The starting design is a 118-residue nanobody aimed at a polymerase beta nucleotidyltransferase domain-containing protein from Conservatibacter flavescens.

Target sequence: MMFGLTQRVIDKINTVFMAYPEVEKVIIYGSRAKGTFREGSDIDLAMIGEHLNENLRSRIYWQLDDLDTPYLFDLSLLSSITNEKLIADIKRDGQPFYIKNKENE

Starting nanobody: QVQLQESGGGLVQAGGSLRLSCAASAALDDNYLVGWYRQAPGKERAAAAAAITGGGSSAADSVKGRFTISRDNAKNTVYLQMNSLKPEDTAVYYCAALDLGPTLADYWGQGTQVTVSS

A model of the two together, with the target as the first chain:
Amino acid sequence: MMFGLTQRVIDKINTVFMAYPEVEKVIIYGSRAKGTFREGSDIDLAMIGEHLNENLRSRIYWQLDDLDTPYLFDLSLLSSITNEKLIADIKRDGQPFYIKNKENE
Amino acid sequence: QVQLQESGGGLVQAGGSLRLSCAASAALDDNYLVGWYRQAPGKERAAAAAAITGGGSSAADSVKGRFTISRDNAKNTVYLQMNSLKPEDTAVYYCAALDLGPTLADYWGQGTQVTVSS
């Protein structure tokens, strides 16, 4: 278990990201990255990738929302975040959640 | 270009301790997440397995309370203190600096082997 999530849940989420080669990295932040989460806490994710855009973010979001998990997702493009406090929080508390495996491309 | 060099791996008995070091050839700015990763035999390198970064304290339950990251910025070095080692901790341990910026210029060390005998 990591971030208060079972490996089964993590694998379901990462299977969605693996379908999108534009997703190079995903950073988890917020309470689950800090270890202050509660059982029902949201999963806060920021995606990194040179070719990501809002259309891709929205498609990925709905696939995550469609997973058979009890969790709500907050999915952002890291490059689109302009809130200085949020950027600082992500740099301070963020943890890698998914890294694209170039060997399987 | 930054190079990362791991050291401190080896063979240790279960219950023992090791300290891994990761020396960077130059200082890394705060746009990098620097942490430790491991790849067990027959497994893919999981980004979340034993990922311990300087920004967070959430580790996998399997290592929580046993592994601690620390830094010496004057030496551009990141350490992984591993206590109460178990045979399942046997893996190649990698230091990585993951770029949070748009350039995707990640740096990885070559890895250091840790083997825990029962």

Numbering is sequential along each chain, with no antibody scheme. Every structure, gain, loss and neutral effect here is a computational estimate.

The binder's CDR3 lies across the target's strands: Leu98 rests on target Lys25, Pro96 and Ile99, Leu100 on Ile27, Leu78 and Lys91, and Asp106 forms a salt bridge with Lys25. In CDR1, Asp30 and Asn31 hold target Lys91. In CDR2, Thr53 and Ser58 hydrogen-bond to the backbone of target Gly94 and Ala33, respectively. Each variant is compared with the reference, the best design so far, which begins as this one.

What does D106Q do in CDR3? It is predicted to be strongly deleterious, and the starting design stays the reference. The binder's Asp106 pairs with target Lys25, whereas the variant has no reliable pose. Glutamine can hydrogen-bond but carries no charge, so the lost salt bridge is a likely cause.

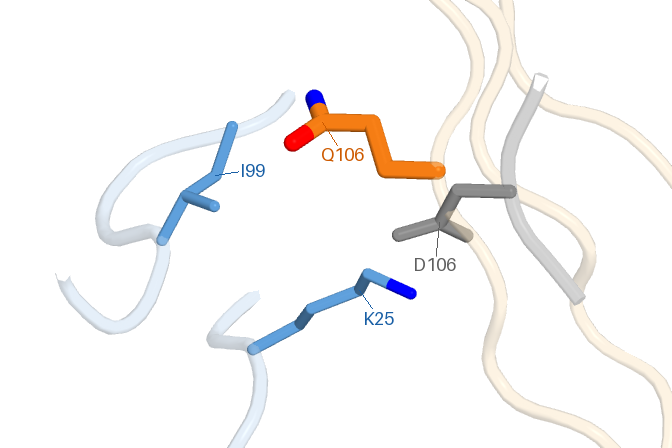
D106Q beside target Lys25 and Ile99, with the old side chain gray, the new one orange and target residues blue. Throughout, dashed lines are the polar contacts of just the one model drawn; only those that persist from model to model count as bonds in the text.

How does G55N fare in CDR2? The swap is predicted to be beneficial and enters the reference. The binder's Gly55 only grazes target Arg92, and Asn55 has no consistent partner, so the contacts do not explain the gain.

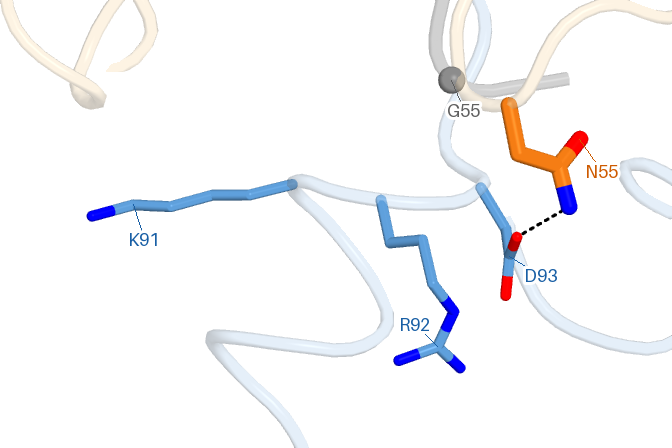
G55N with target Lys91, Arg92 and Asp93.

What happens with A51Y, also in CDR2? The result is a large predicted loss, and the swap is set aside. The binder's Ala51 lightly touches target Met2, Gln95 and Pro96. With tyrosine the binder cannot be placed with confidence, perhaps because this version of the loop does not accommodate the ring.

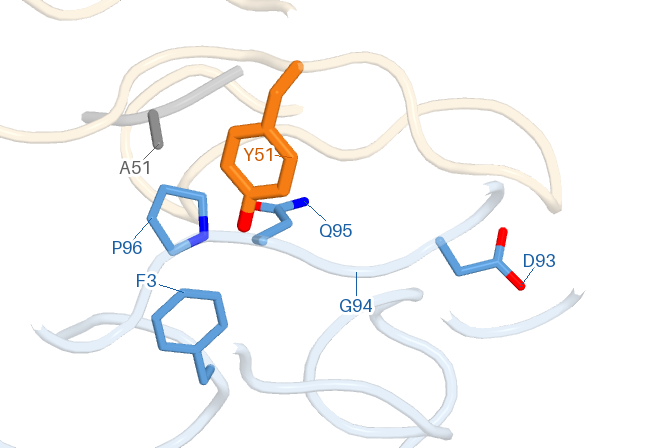
A51Y laid onto the earlier pose, near target Phe3, Gln95 and Pro96.

What comes of combining T53G, G54E, G101D and A105V? The set is predicted to be harmful and is not kept. The binder loses the light contacts of Thr53 with target Gly94, Gln95 and Pro96, and of Gly101 with Ile48. None of the new residues finds a lasting partner. The pose shifts, bringing binder Pro102 against target Ile48 and Gly49, but no single swap can be blamed.

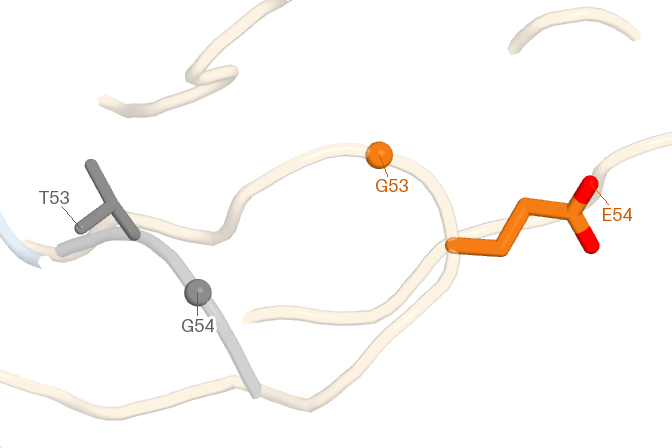
T53G and G54E with the old binder laid onto the new pose, and no target residue close enough to draw.

And T53S by itself? It is predicted to be neutral, so the reference keeps threonine. Serine retains the hydroxyl but drops a methyl group, and the faint contacts with target Gly94, Gln95 and Pro96 disappear. They apparently contribute little.

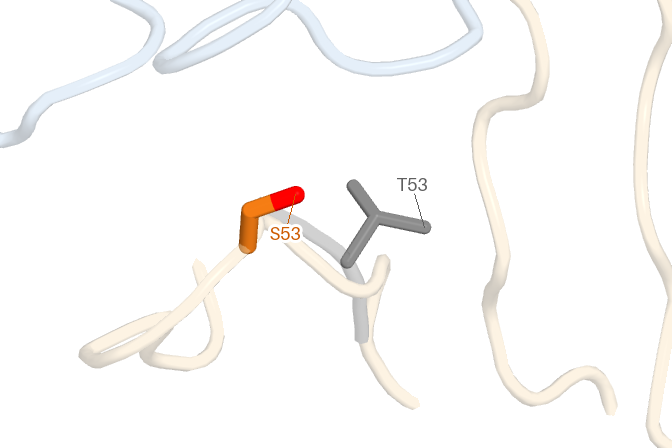
T53S with the old binder laid onto the new pose, and no target residue within drawing range.

What if T53S comes with D99W, P102Y and L104H? Together they are predicted to be very harmful, and all are dropped. In the reference, the binder's Asp99 backbone bonds to target Lys25, Pro102 rests on Glu50 and Leu104 on Glu24. The variant has no dependable pose. Since T53S alone is predicted to be harmless, suspicion falls on the three aromatic rings introduced into CDR3.

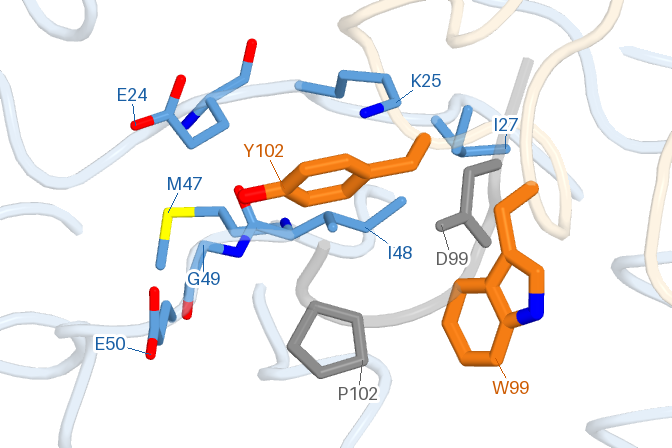
D99W and P102Y laid onto the earlier pose, near target Glu24, Lys25 and Glu50.

How do T53Y, G56H, G101D and D106M perform together? A large loss is predicted, leaving the reference unchanged. Binder Thr53 and Gly101 barely meet the target and Gly56 has no regular contact, but Asp106 supplies the salt bridge to target Lys25. No trustworthy pose emerges. Methionine, like glutamine, removes that charge, which may be enough to account for the result.

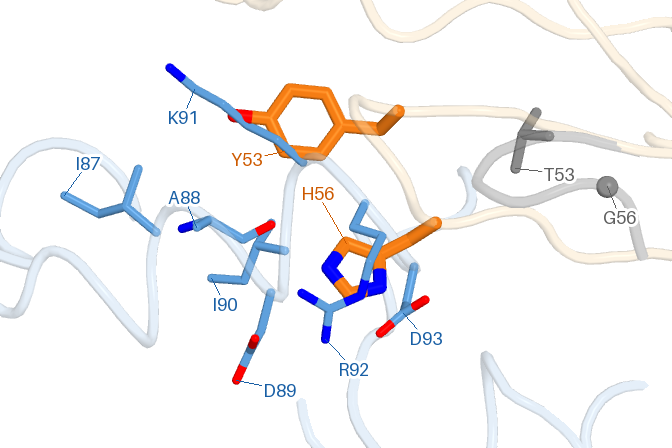
T53Y and G56H laid onto the earlier pose, near the target stretch from Ile87 to Asp93.

What about A51Y paired with S57I? The pair is predicted to be deleterious and is not adopted. The binder's Ala51 skims target Met2, Gln95 and Pro96, and Ser57 skims Lys34. Both swaps add bulk to CDR2, but the variant's placement is too uncertain to show what either side chain does.

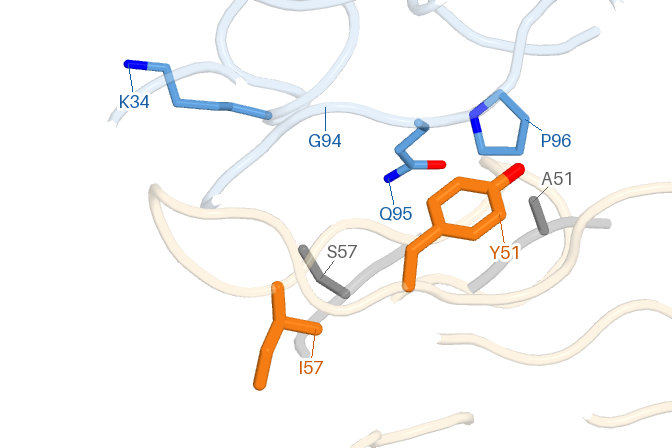
A51Y and S57I laid onto the earlier pose, with target Lys34, Gln95 and Pro96.

Where do N31D, T53I, G54R and N55G lead? They give a large predicted loss, and none is retained. The binder's Asn31 hydrogen-bonds to target Lys91, while the three CDR2 positions touch little or nothing. Aspartate could in principle pair with that lysine, but the variant lacks a credible pose. The set also undoes G55N, which may be part of the cost.

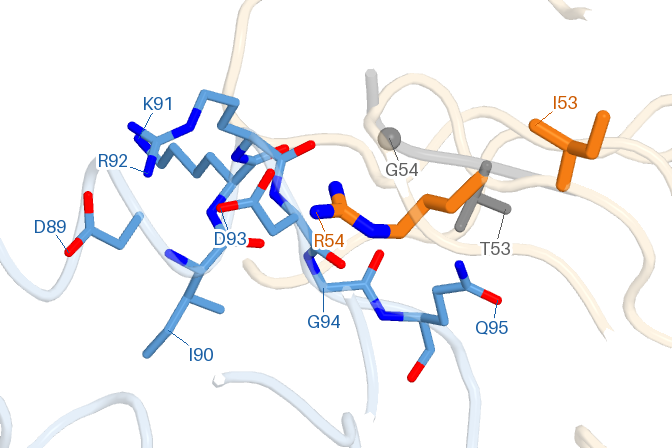
T53I and G54R laid onto the earlier pose, near the target stretch from Asp89 to Gln95.

What is the effect of G54V alone? It is predicted to be helpful and joins G55N in the reference. The binder's Gly54 has no stable contact, whereas Val54 bonds through its backbone to target Gln95. Framework Glu44 also gains a hydrogen bond to target Asn101. Valine restricts the backbone more than glycine does, so it may act by shaping the loop.

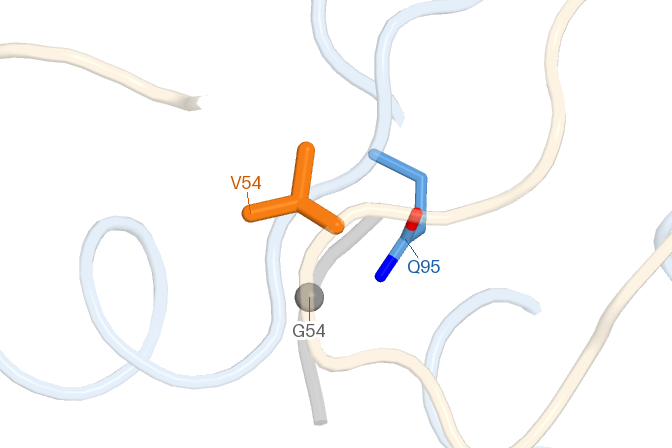
G54V and target Gln95, with the old binder laid onto the new pose.

How does the design respond to D30E, V54I, S58A and L100P? The combination is predicted to be highly deleterious and is discarded. In the reference, binder Asp30 pairs with target Lys91, Val54 bonds to Gln95, Ser58 brushes Ala33 and Lys34, and Leu100 sits against Ile27, Ile48 and Lys91. The variant finds no convincing pose. Proline is a plausible culprit, as it lacks leucine's reach and constrains the backbone, but its effect is not isolated.

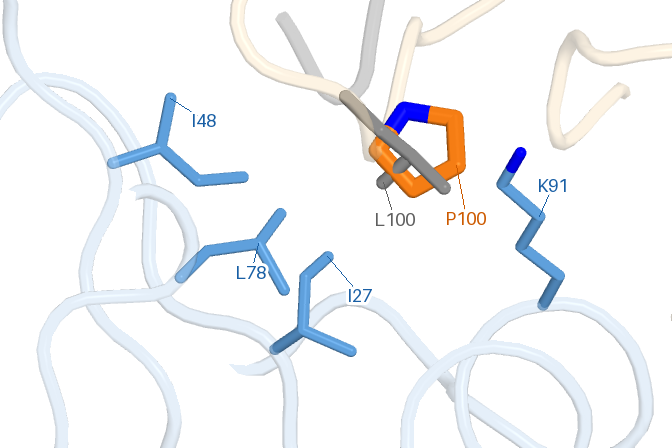
L100P with target Ile27, Ile48, Leu78 and Lys91.

What does A51Y do with Val54 in place? It is predicted to be strongly harmful, so alanine stays. Where the binder's Ala51 grazes target Met2 and Pro96, Tyr51 lies against Gln95 and Pro96 and hydrogen-bonds to Gln95. Binder Leu33 gains contact with target Pro96, while Pro102 leaves Glu50. These mostly richer contacts do not readily explain the loss.

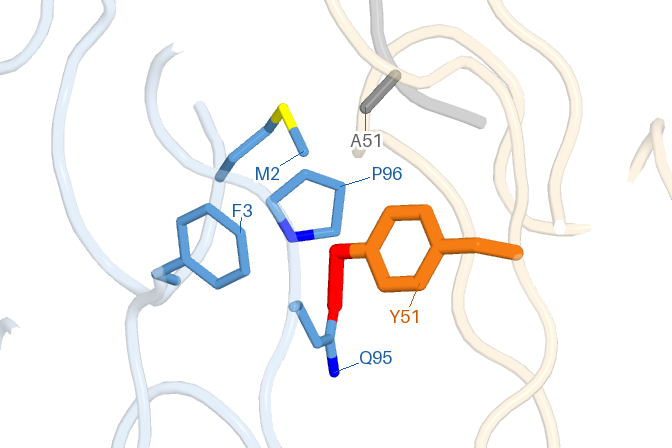
A51Y with target Met2, Phe3, Gln95 and Pro96, the old binder laid onto the new pose.

And A51Y together with G101D? The prediction is a large loss, and the reference stands. The binder's Ala51 and Gly101 make only glancing contacts, the first with target Met2 and Pro96 and the second with Ile48. The variant's pose is unresolved, so nothing shows how the aspartate and the ring are received.

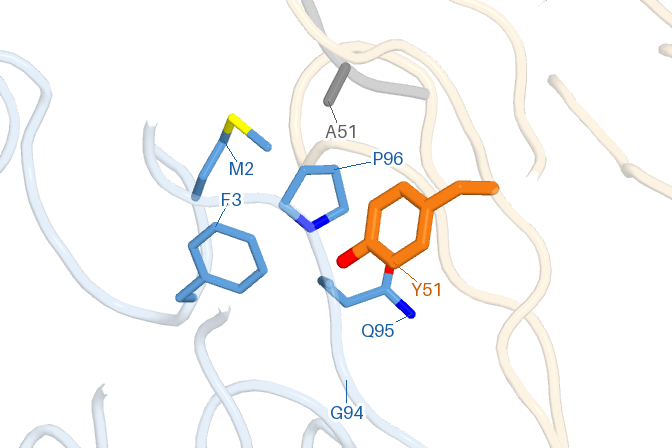
A51Y laid onto the earlier pose, beside target Met2, Gln95 and Pro96.

What follows from L98D and P102Y in CDR3? They are predicted to be severely deleterious and are left out. The binder's Leu98 covers target Lys25, Pro96 and Ile99, and Pro102 leans on Glu50. No reliable pose remains. Aspartate would put a charge against a largely nonpolar patch, a probable penalty, though replacing the rigid proline may also matter.

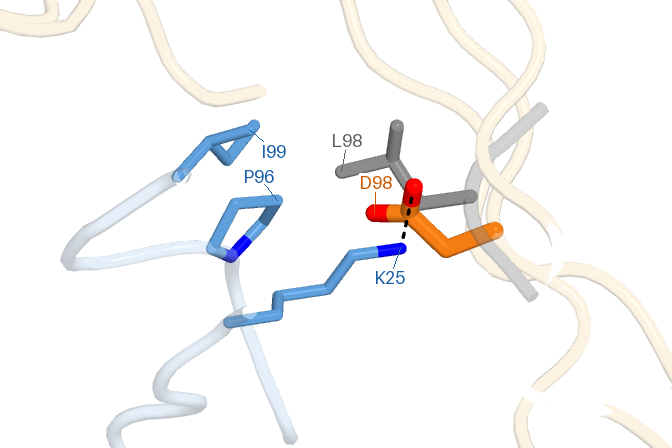
L98D with target Lys25, Pro96 and Ile99.

How do L33F and L100S work out? The two bring a large predicted loss, and both leucines stay. In CDR1, Phe33 keeps leucine's contact with target Ile27 and adds Gly94 and Pro96, while binder Thr53 settles against Gln95. However, Ser100 only brushes target Ile48 and Leu78, where Leu100 fits against Ile27, Ile48 and Lys91. A small polar side chain probably leaves this hydrophobic patch underfilled.

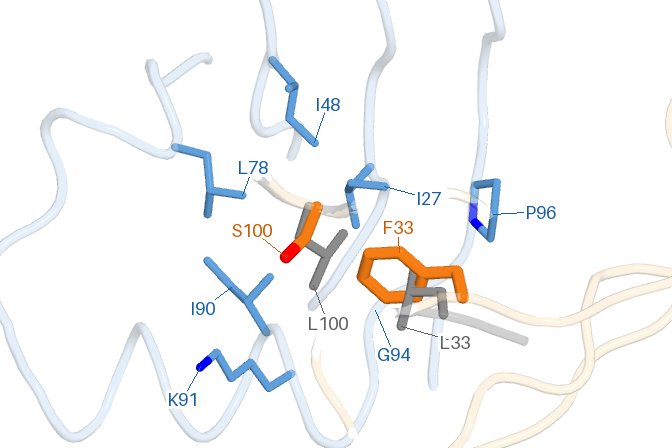
L33F and L100S among target Ile27, Ile48, Leu78, Lys91 and Pro96.

What is the outcome of A51Y, S58A, D99S and G101D? This variant is predicted to be beneficial, and all four swaps pass into the reference. The binder's Tyr51 packs against target Met2, Gln95 and Pro96. Ala58 nestles against Phe3, Ala33 and Gln95, where serine only skimmed Ala33 and Lys34. Ser99 preserves the backbone bond to target Lys25, and Asp101 gives up glycine's slight touch on Ile48. Binder Pro102 now meets Ile48, while Glu44 loses its bond to target Asn101.

Because A51Y with G101D is a predicted loss on the same background, S58A, D99S or both appear to make the difference. One possibility is that a smaller, nonpolar residue at 58 lets CDR2 sit closer, in a way that suits the tyrosine.

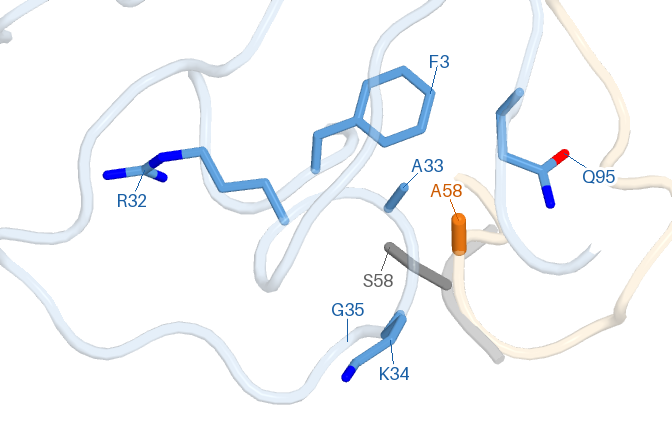
S58A with target Phe3, Ala33, Lys34 and Gln95.

What do A50D and V54G do in CDR2? The pair is predicted to be helpful and becomes part of the reference. The binder's Ala50 grazes target Met2, but Asp50 has no steady partner. Val54 has already lost its bond to target Gln95, and glycine makes none. In the framework, Ala47 gains contact with target Ile99 and Ala48 with Tyr98 and Ile99, while Tyr37 leaves Ile99. The benefit may come from this reseating, though neither swap can be credited alone.

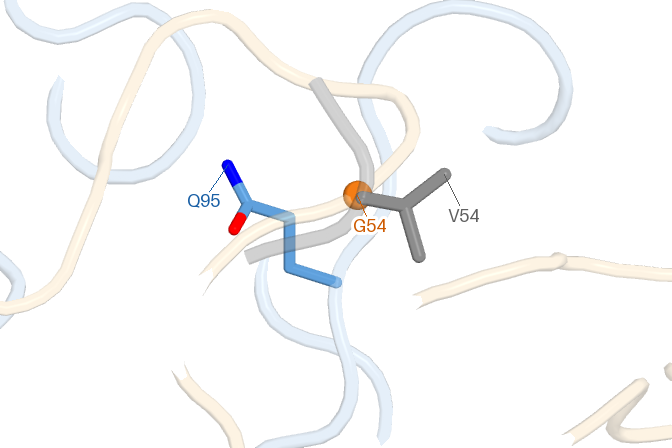
V54G beside target Gln95.

What happens when L33F is paired with L100Y? The variant is predicted to be harmful, and the reference is retained. Both binder leucines touch target Ile27, and neither replacement does. Phe33 moves to target Pro96, while Tyr100 keeps Leu78, contacts Lys91 and bonds to its backbone. Binder Asp30 trades packing on Lys91 for a backbone bond, Asn31 loses its bond to that lysine, and Ala58 leaves target Phe3. The larger rings seem to disturb more than they add.

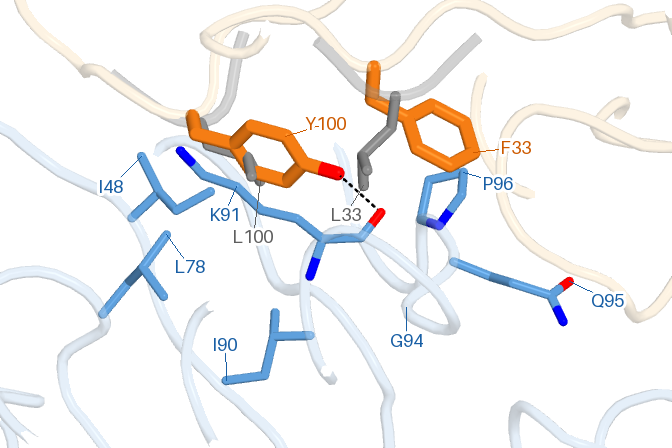
L100Y and L33F with target Leu78, Lys91 and Pro96.

The best design overall is therefore the one produced by A50D and V54G. It differs from the start by A50D, A51Y, G55N, S58A, D99S and G101D, with position 54 back to glycine. It represents a large predicted gain, and its interface is modelled with confidence.

Final sequence: QVQLQESGGGLVQAGGSLRLSCAASAALDDNYLVGWYRQAPGKERAAAADYITGNGSAAADSVKGRFTISRDNAKNTVYLQMNSLKPEDTAVYYCAALSLDPTLADYWGQGTQVTVSS

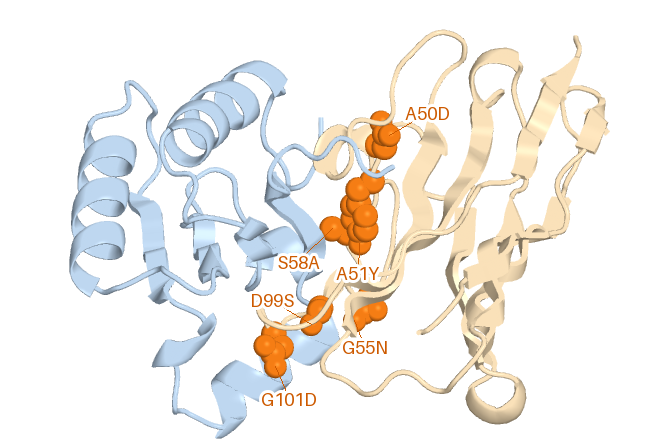
The final complex, with the target pale blue, the binder pale orange and side chains that differ from the start as orange spheres.

So what does this target want from a binder? The predictions favor polar anchors on two target lysines: binder Asp106 for Lys25, and Asp30 with Asn31 for Lys91. Between them they favor aliphatic packing, with binder Leu98 on target Pro96 and Ile99, Leu100 on Ile27 and Leu78, and Leu33 on Ile27. Binder Pro102 covers target Ile48 to Glu50, and framework Ala47, Ala48 and Trp108 gather around Ile99. Position 99 bonds to Lys25 through its backbone, with either aspartate or serine.

In CDR2, the models favor a small Ala58 against target Phe3 and Ala33, and Asn55, which in the final design bonds to the backbone of Lys91. Tyr51 suits target Met2, Gln95 and Pro96, but appears in a predicted gain only when S58A and D99S accompany it.

The predictions argue against removing the charge at binder position 106, or adding Tyr51 alone. Less certainly, since these swaps come only in combinations, they disfavor a charge at 98, serine, proline or tyrosine at 100, phenylalanine at 33, and tyrosine at 102.